# Editing a nanobody against peptidase inhibitor family I36

The target, from peptidase inhibitor family I36: MTRSPAVRRLTGVALAATAVTGLTLTTAGPASAATNKNGNVESGEFGLYYNSNYAGCVFDLLNSDGNFSGDYFRSSTSSQTCPGQGQSTDNNTASYWNRDVTAWEVYTKAGRAGIEGYLPLGYYGNASVTFKNEISSAYYF

The starting nanobody (both chains numbered sequentially): QVQLQESGGGLVQPGGSLRLSCAASGSSFSSLTFGWYRQPPGKQREWVATINSDGETTYADSVKGRFAISRDNAKNTVYLQMNDLKPEDTAVYYCNAADEFLHSWGQGTQVTVSS

A model of the two together, with the target as the first chain:
């Protein structure tokens, strides 16, 4: 629903105002466009952090990801490192921030398999014992 | 497993304040994350604020500095203090309780900001 077009979603601040021109798929005002997997949780993304308490590198998802293997934590800037940088995101998440406008599901195995968890929009919390360092796929609604 | 009831909505003039309450009944209040959400007229529900089980809070940019979410685990109640209210804050406000396995919503309380 809120996932069409990947980088043209505005935060709740200005999206409708910029769409009046009849071009509904433009980037929003400054800093509103989200970039998948860039190490920064932008508005419209689901963030999966390496450490508890929203610390360390973050694996930021604009789109569903059916297999976390092959993705790696990265810093949002080339000039600084973050804890967990370079490690696989698979089985390596300790906290969440759902900055998306939809709920997200997390799974302990790739391909929407294993144990399912559900995180409403705005969710901000540490992974429970079932999910801490166990997540291998995630999907938005 | 958790039932939520919001209260404290009403009509207020721009610049005014309201305090919303969300009473929770059922199990496990202290381990849940709570949120306030709102649905403006003719629009989709949007996130306002979240308070996790450790009491840490985060806010939507549009309410930061004006709204404060809090929780009282002894009273099983979550609050939203809304200050400096603006017409765009007019909405039905919903409380949400969640963890990875549980998610529950209240019925909502109407907040109207109008001169």
């Amino acid at each position: 629903m809120t996932r069409s077009p990947a980088v043209r979603r505005l935060t709740g601040v200005a999206l409708a105002a910029t769409a009046v021109t009849g071009l509904t798929l433009t980037t929003a005002g400054p800093a509103s466009a989200a970039t998948n997997k860039n190490g920064n949780v932008e508005s419209g993304e689901f963030g999966l952090y390496y450490n508890s308490n929203y610390a360390g590198c973050v694996f930021d998802l604009l789109n569903s990801d059916g297999n976390f293997s092959g993705d790696y934590f990265r810093s949002s800037t080339s000039s600084q490192t973050c804890p967990g940088q370079g490690q696989s995101t698979d089985n390596n998440t300790a906290s969440y921030w759902n900055r998306d406008v939809t709920a997200w599901e997390v799974y302990t195995k790739a391909g929407r398999a294993g144990i399912e968890g559900y995180l409403p929009l705005g969710y901000y919390g540490n992974a429970s014992v079932t999910f801490k360092n166990e997540i291998s796929s995630a999907y938005y609604f | 497993q958790v039932q939520l009831q919001e209260s404290g909505g009403g009509l207020v003039q721009p610049g005014g304040s309201l305090r919303l309450s969300c009473a929770a009944s059922g199990s496990s209040f202290s381990s849940l994350t709570f949120g306030w959400y709102r649905q403006p007229p003719g629009k989709q529900r949007e996130w306002v604020a979240t308070i996790n089980s450790d009491g840490e809070t985060t806010y939507a940019d549009s309410v930061k500095g004006r709204f404060a979410i809090s929780r009282d685990n002894a009273k099983n109640t979550v609050y939203l203090q809304m200050n400096d209210l603006k017409p765009e804050d007019t909405a039905v406000y919903y409380c949400n309780a969640a963890d990875e396995f549980l998610h529950s919503w209240g019925q909502g309380t109407q907040v109207t900001v109008s001169s």

All structures and binding outcomes here are computed predictions, not measurements.

## N52L + E100L + F101Q

N52L + E100L + F101Q was likely a major setback. In the starting binder, Asn52 in CDR2 hydrogen-bonded to target Tyr54. In CDR3, Glu100 hydrogen-bonded to target Tyr96 and Ser128, while Phe101 lay against target Ile115, Thr130 and Phe131. Leucine side chains cannot make those bonds, and glutamine is a polar substitute for a greasy ring. The mutant could not be placed reliably on the target.

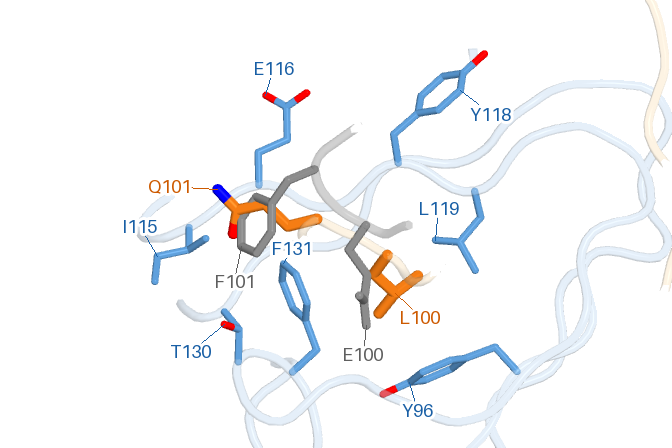
E100L and F101Q near target Tyr96, Ile115 and Phe131, with old side chains gray, new ones orange and target residues blue. Only one of the repeated predictions is pictured each time, with dashes for its possible hydrogen bonds; the text follows the consensus of the predictions, so the two can differ.

## E100A + F101L + H103F

In predicted binding, E100A + F101L + H103F was a long step backward from the starting design. Alanine removed the binder's Glu100 carboxylate, leucine shrank its neighbor, and phenylalanine replaced the CDR3 histidine resting on target Tyr118. No dependable complex emerged, and the blame could not be divided.

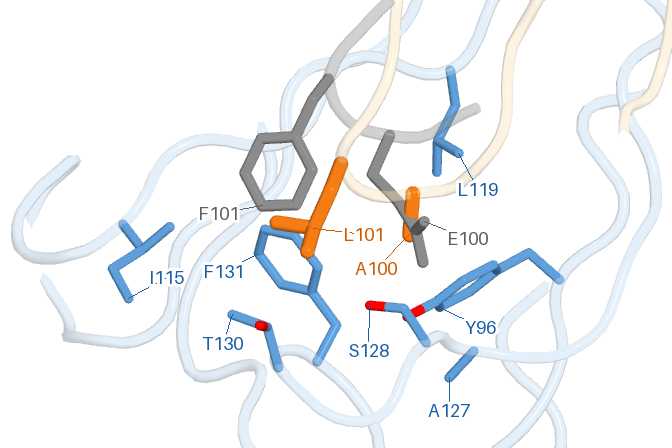
E100A and F101L beside target Tyr96, Ser128 and Phe131.

## T50L + D99E + E100F

One would expect T50L + D99E + E100F to bind far more weakly than the starting design. Binder Thr50, in CDR2, had hydrogen-bonded to the backbone of target Gly122, while Asp99 in CDR3 only grazed the target. With hydrophobic side chains at both 50 and 100, the binding mode became uncertain, plausibly because polar partners went unsatisfied.

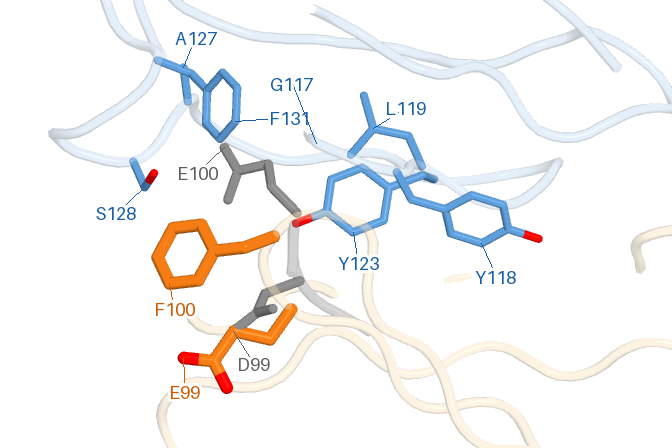
E100F and D99E, laid onto the earlier design's pose, near target Tyr118, Tyr123 and Phe131.

## T58I + H103Q

T58I + H103Q was expected to strengthen the complex greatly. In the binder's CDR2, Thr58 had touched only target Tyr124, whereas the larger, nonpolar isoleucine also reached target Trp97. Binder Gln103 kept histidine's contact with target Tyr118, added a hydrogen bond to it and met target Pro120. Either edit could have driven the gain, and both were carried forward.

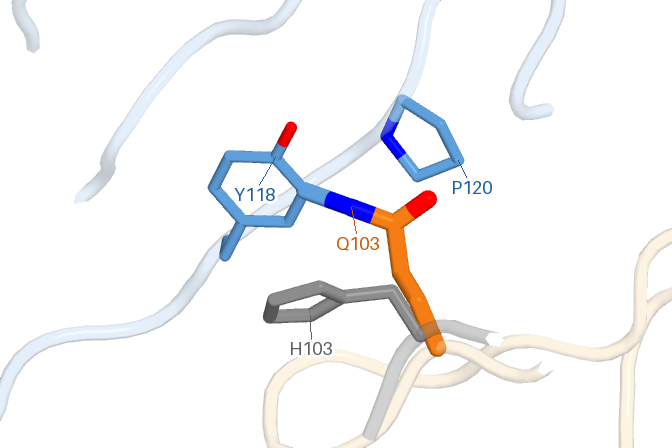
H103Q beside target Tyr118 and Pro120.

## T50L + E100S + F101W

T50L + E100S + F101W left a much weaker predicted binder than the best design so far, with no trustworthy placement. Binder position 50 again lost its hydroxyl. Serine at 100 was probably too short to replace glutamate's bonds to target Tyr96 and Ser128, and tryptophan at 101 added bulk next door.

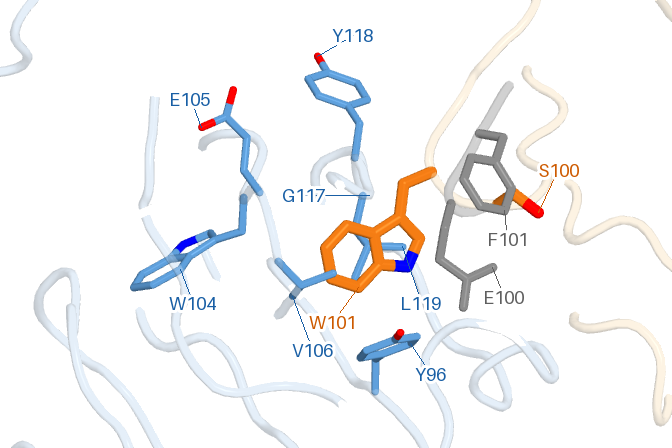
E100S and F101W, laid onto the earlier design's pose, near target Tyr96, Tyr118 and Leu119.

## D54N + I58T + L102I

Next to the best design so far, D54N + I58T + L102I was predicted to bind worse. Asn54, in the binder's CDR2, gained a hydrogen bond to target Asn53, and CDR3 position 102 made no lasting contact either way. But restoring Thr58 gave up target Trp97, and binder Thr50 slipped off target Tyr124. The lost packing probably outweighed the new bond.

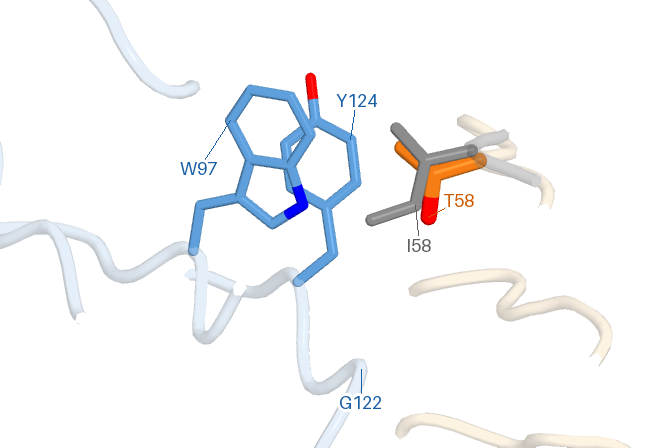
I58T beside target Trp97, Gly122 and Tyr124.

## T33E + D54E + F101L

T33E + D54E + F101L was likely an improvement. In CDR1, binder Glu33 kept threonine's contact with target Tyr123 and reached target Tyr124, hydrogen-bonding to its backbone. Binder Asn52 also bonded to that backbone, and Glu100 picked up target Leu119.

These gains apparently offset some losses: binder Leu101 retained only target Phe131, and Thr50 lost target Tyr124. Binder Glu54 remained peripheral. All three edits were kept.

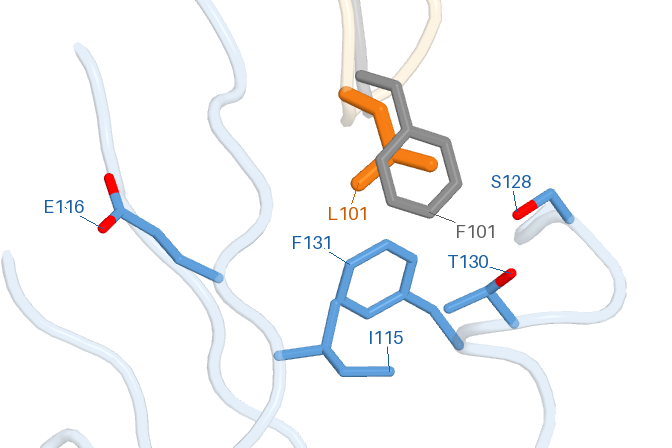
F101L near target Ile115, Thr130 and Phe131.

## N96F + D99S

For modeled binding, N96F + D99S was a large step back from the best design so far. At the base of the binder's CDR3, Phe96 pressed against target Pro120, which asparagine had only brushed, while position 99 stayed marginal. The contacts did not explain the drop, though both original residues may have helped shape the loop.

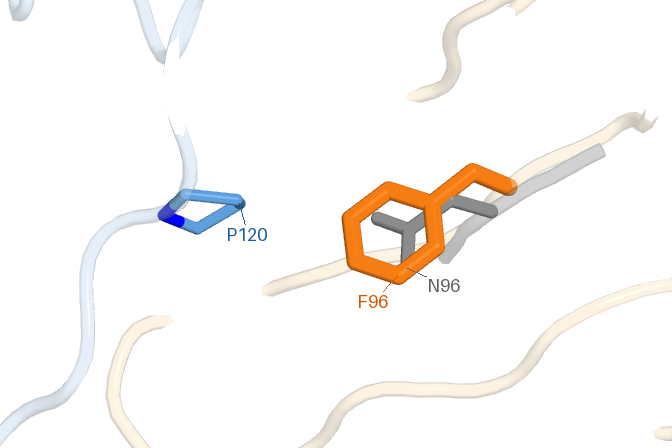
N96F beside target Pro120.

## E56P + E100D + L101Y

One would expect E56P + E100D + L101Y to bind much less tightly than the best design so far. Binder Asp100 preserved glutamate's contacts and added a backbone hydrogen bond to target Tyr123, while Tyr101 regained target Ile115. The visible loss was in CDR2, where Pro56 gave up glutamate's bond to target Tyr54 and most of its contact with target Tyr124. Proline may also have strained that loop, but no edit was isolated.

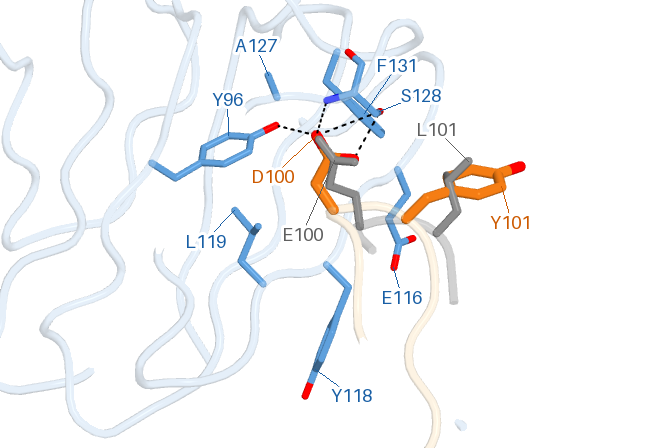
E100D and L101Y near target Tyr96, Ser128 and Phe131.

## N52S + I58G

N52S + I58G was expected to weaken the complex severely. Binder Asn52 had bridged target Tyr54 and the target's Tyr124 backbone, a span serine may be too short for. Glycine at 58 removed the side chain covering target Trp97 and Tyr124. The modeled complex was unreliable.

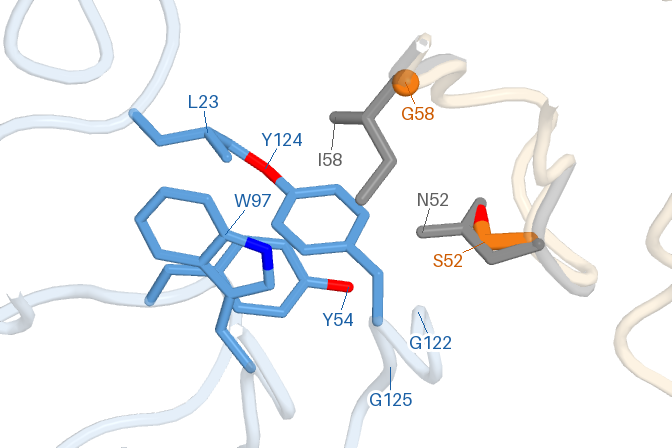
I58G and N52S, laid onto the earlier design's pose, near target Tyr54, Trp97 and Tyr124.

## I58Y + L101G

I58Y + L101G made for a far poorer predicted binder, without a settled position on the target. Tyrosine may have been too bulky for binder Ile58's spot against target Trp97, and glycine at 101 left no side chain to meet target Phe131.

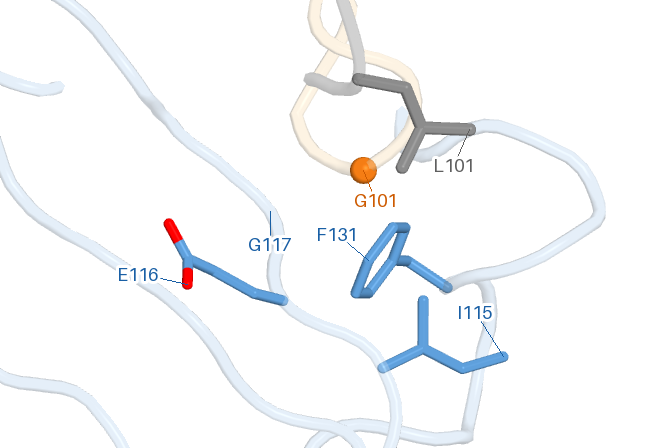
L101G near target Ile115 and Phe131.

## N52K + I58L

Beside the best design so far, N52K + I58L was predicted to bind far worse, and its placement was doubtful. Lysine put a long, positive side chain where the binder's compact amide had bonded to target Tyr54. Leucine kept position 58 greasy but branched differently, so either charge or shape could have mattered.

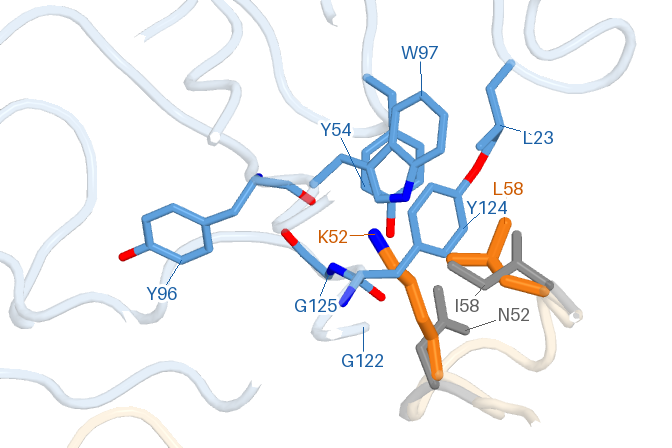
N52K and I58L, laid onto the earlier design's pose, near target Tyr54, Trp97 and Tyr124.

## E33K + T50Y + D99E

E33K + T50Y + D99E was likely a serious setback. Binder Lys33 could not accept a hydrogen bond from the target's Tyr124 backbone as glutamate could, and Tyr50 may have crowded target Gly122. Binder position 99 had contributed little direct contact. No convincing arrangement was found.

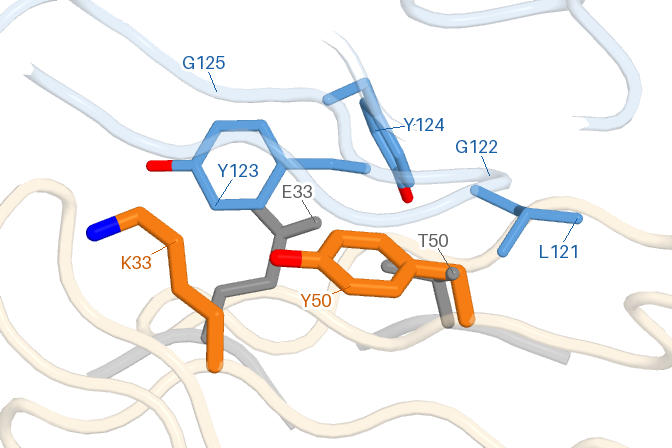
E33K and T50Y along target Leu121 to Gly125.

## E33T + N52D + Q103N

In terms of predicted binding, E33T + N52D + Q103N improved on the best design so far. Back at binder position 33, threonine held the bond to the target's Tyr124 backbone and added one to target Tyr123, so glutamate was not essential there. Binder Asp52 kept the bond to target Tyr54 but lost the backbone one. Binder Asn103 still rested on target Tyr118, and Thr50 regained target Tyr124. The gain may have come from a snugger fit along this strand, and all three edits were carried forward.

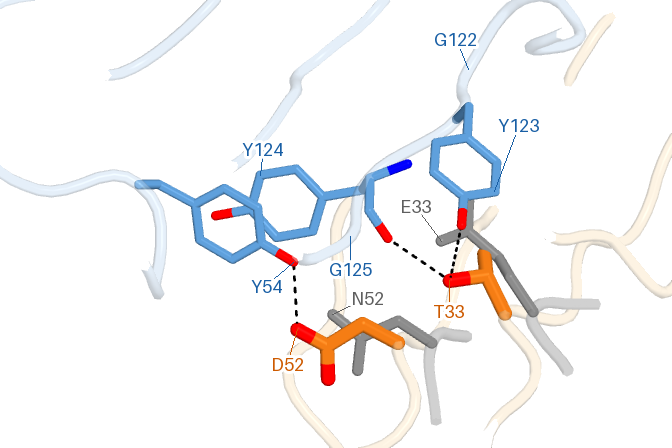
E33T and N52D near target Tyr54, Tyr123 and Tyr124.

## T50S + E56N + L101F

One would expect T50S + E56N + L101F to bind about as tightly as the best design so far. Binder Ser50 kept the bond to target Gly122 but, lacking threonine's methyl, lost target Tyr124. Binder Asn56 engaged target Asn53 and Tyr54, and Phe101 recovered target Ile115 and Thr130. Even with further gains, including a salt bridge from binder Asp61 to target Arg99, the extra contacts brought no clear benefit. The edits were not kept.

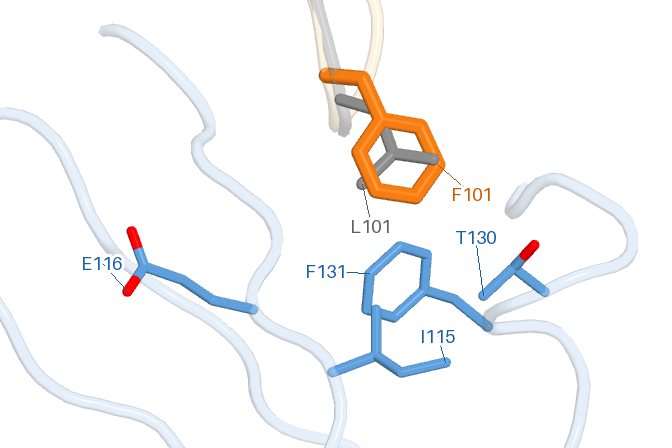
L101F beside target Ile115, Thr130 and Phe131.

## What the target wants

The best design overall came from the E33T + N52D + Q103N mutant: QVQLQESGGGLVQPGGSLRLSCAASGSSFSSLTFGWYRQPPGKQREWVATIDSEGETIYADSVKGRFAISRDNAKNTVYLQMNDLKPEDTAVYYCNAADELLNSWGQGTQVTVSS

It differed from the start by N52D + D54E + T58I + F101L + H103N and was predicted to bind far better, with a confidently modeled interface.

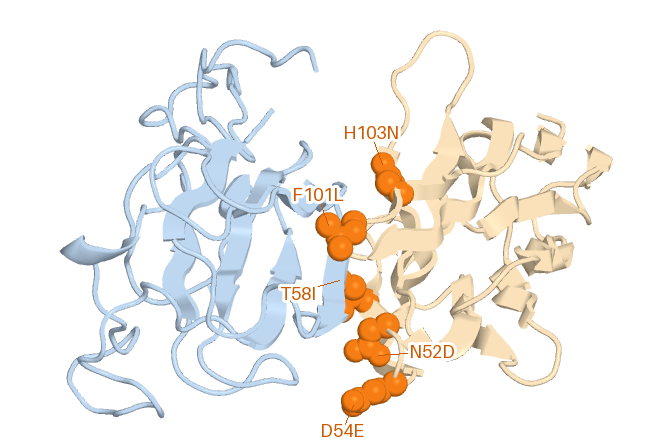
The final complex, with the target pale blue, the binder pale orange and side chains that differ from the start as orange spheres.

The predictions favored a binder that follows the target from Tyr118 to Tyr124. Binder Thr33, Thr50 and framework Tyr37 hydrogen-bonded to that stretch's backbone, while Trp47 and Ala98 supplied nonpolar contact. Serine seemed tolerable at 50, as did glutamate at 33.

Around that core, the models preferred binder Glu100 for target Tyr96 and Ser128, isoleucine at 58 for target Trp97 and Tyr124, and aspartate or asparagine at 52 for target Tyr54. Leucine or phenylalanine at 101 suited target Phe131, and an amide at 103 suited target Tyr118.

Since edits always came in groups, the warnings are inferences. The predictions argued against replacing binder Glu100 or Ile58, and against bulk at 50, lysine at 33 or 52, proline at 56, glycine at 101 and disturbing Asn96 or Asp99.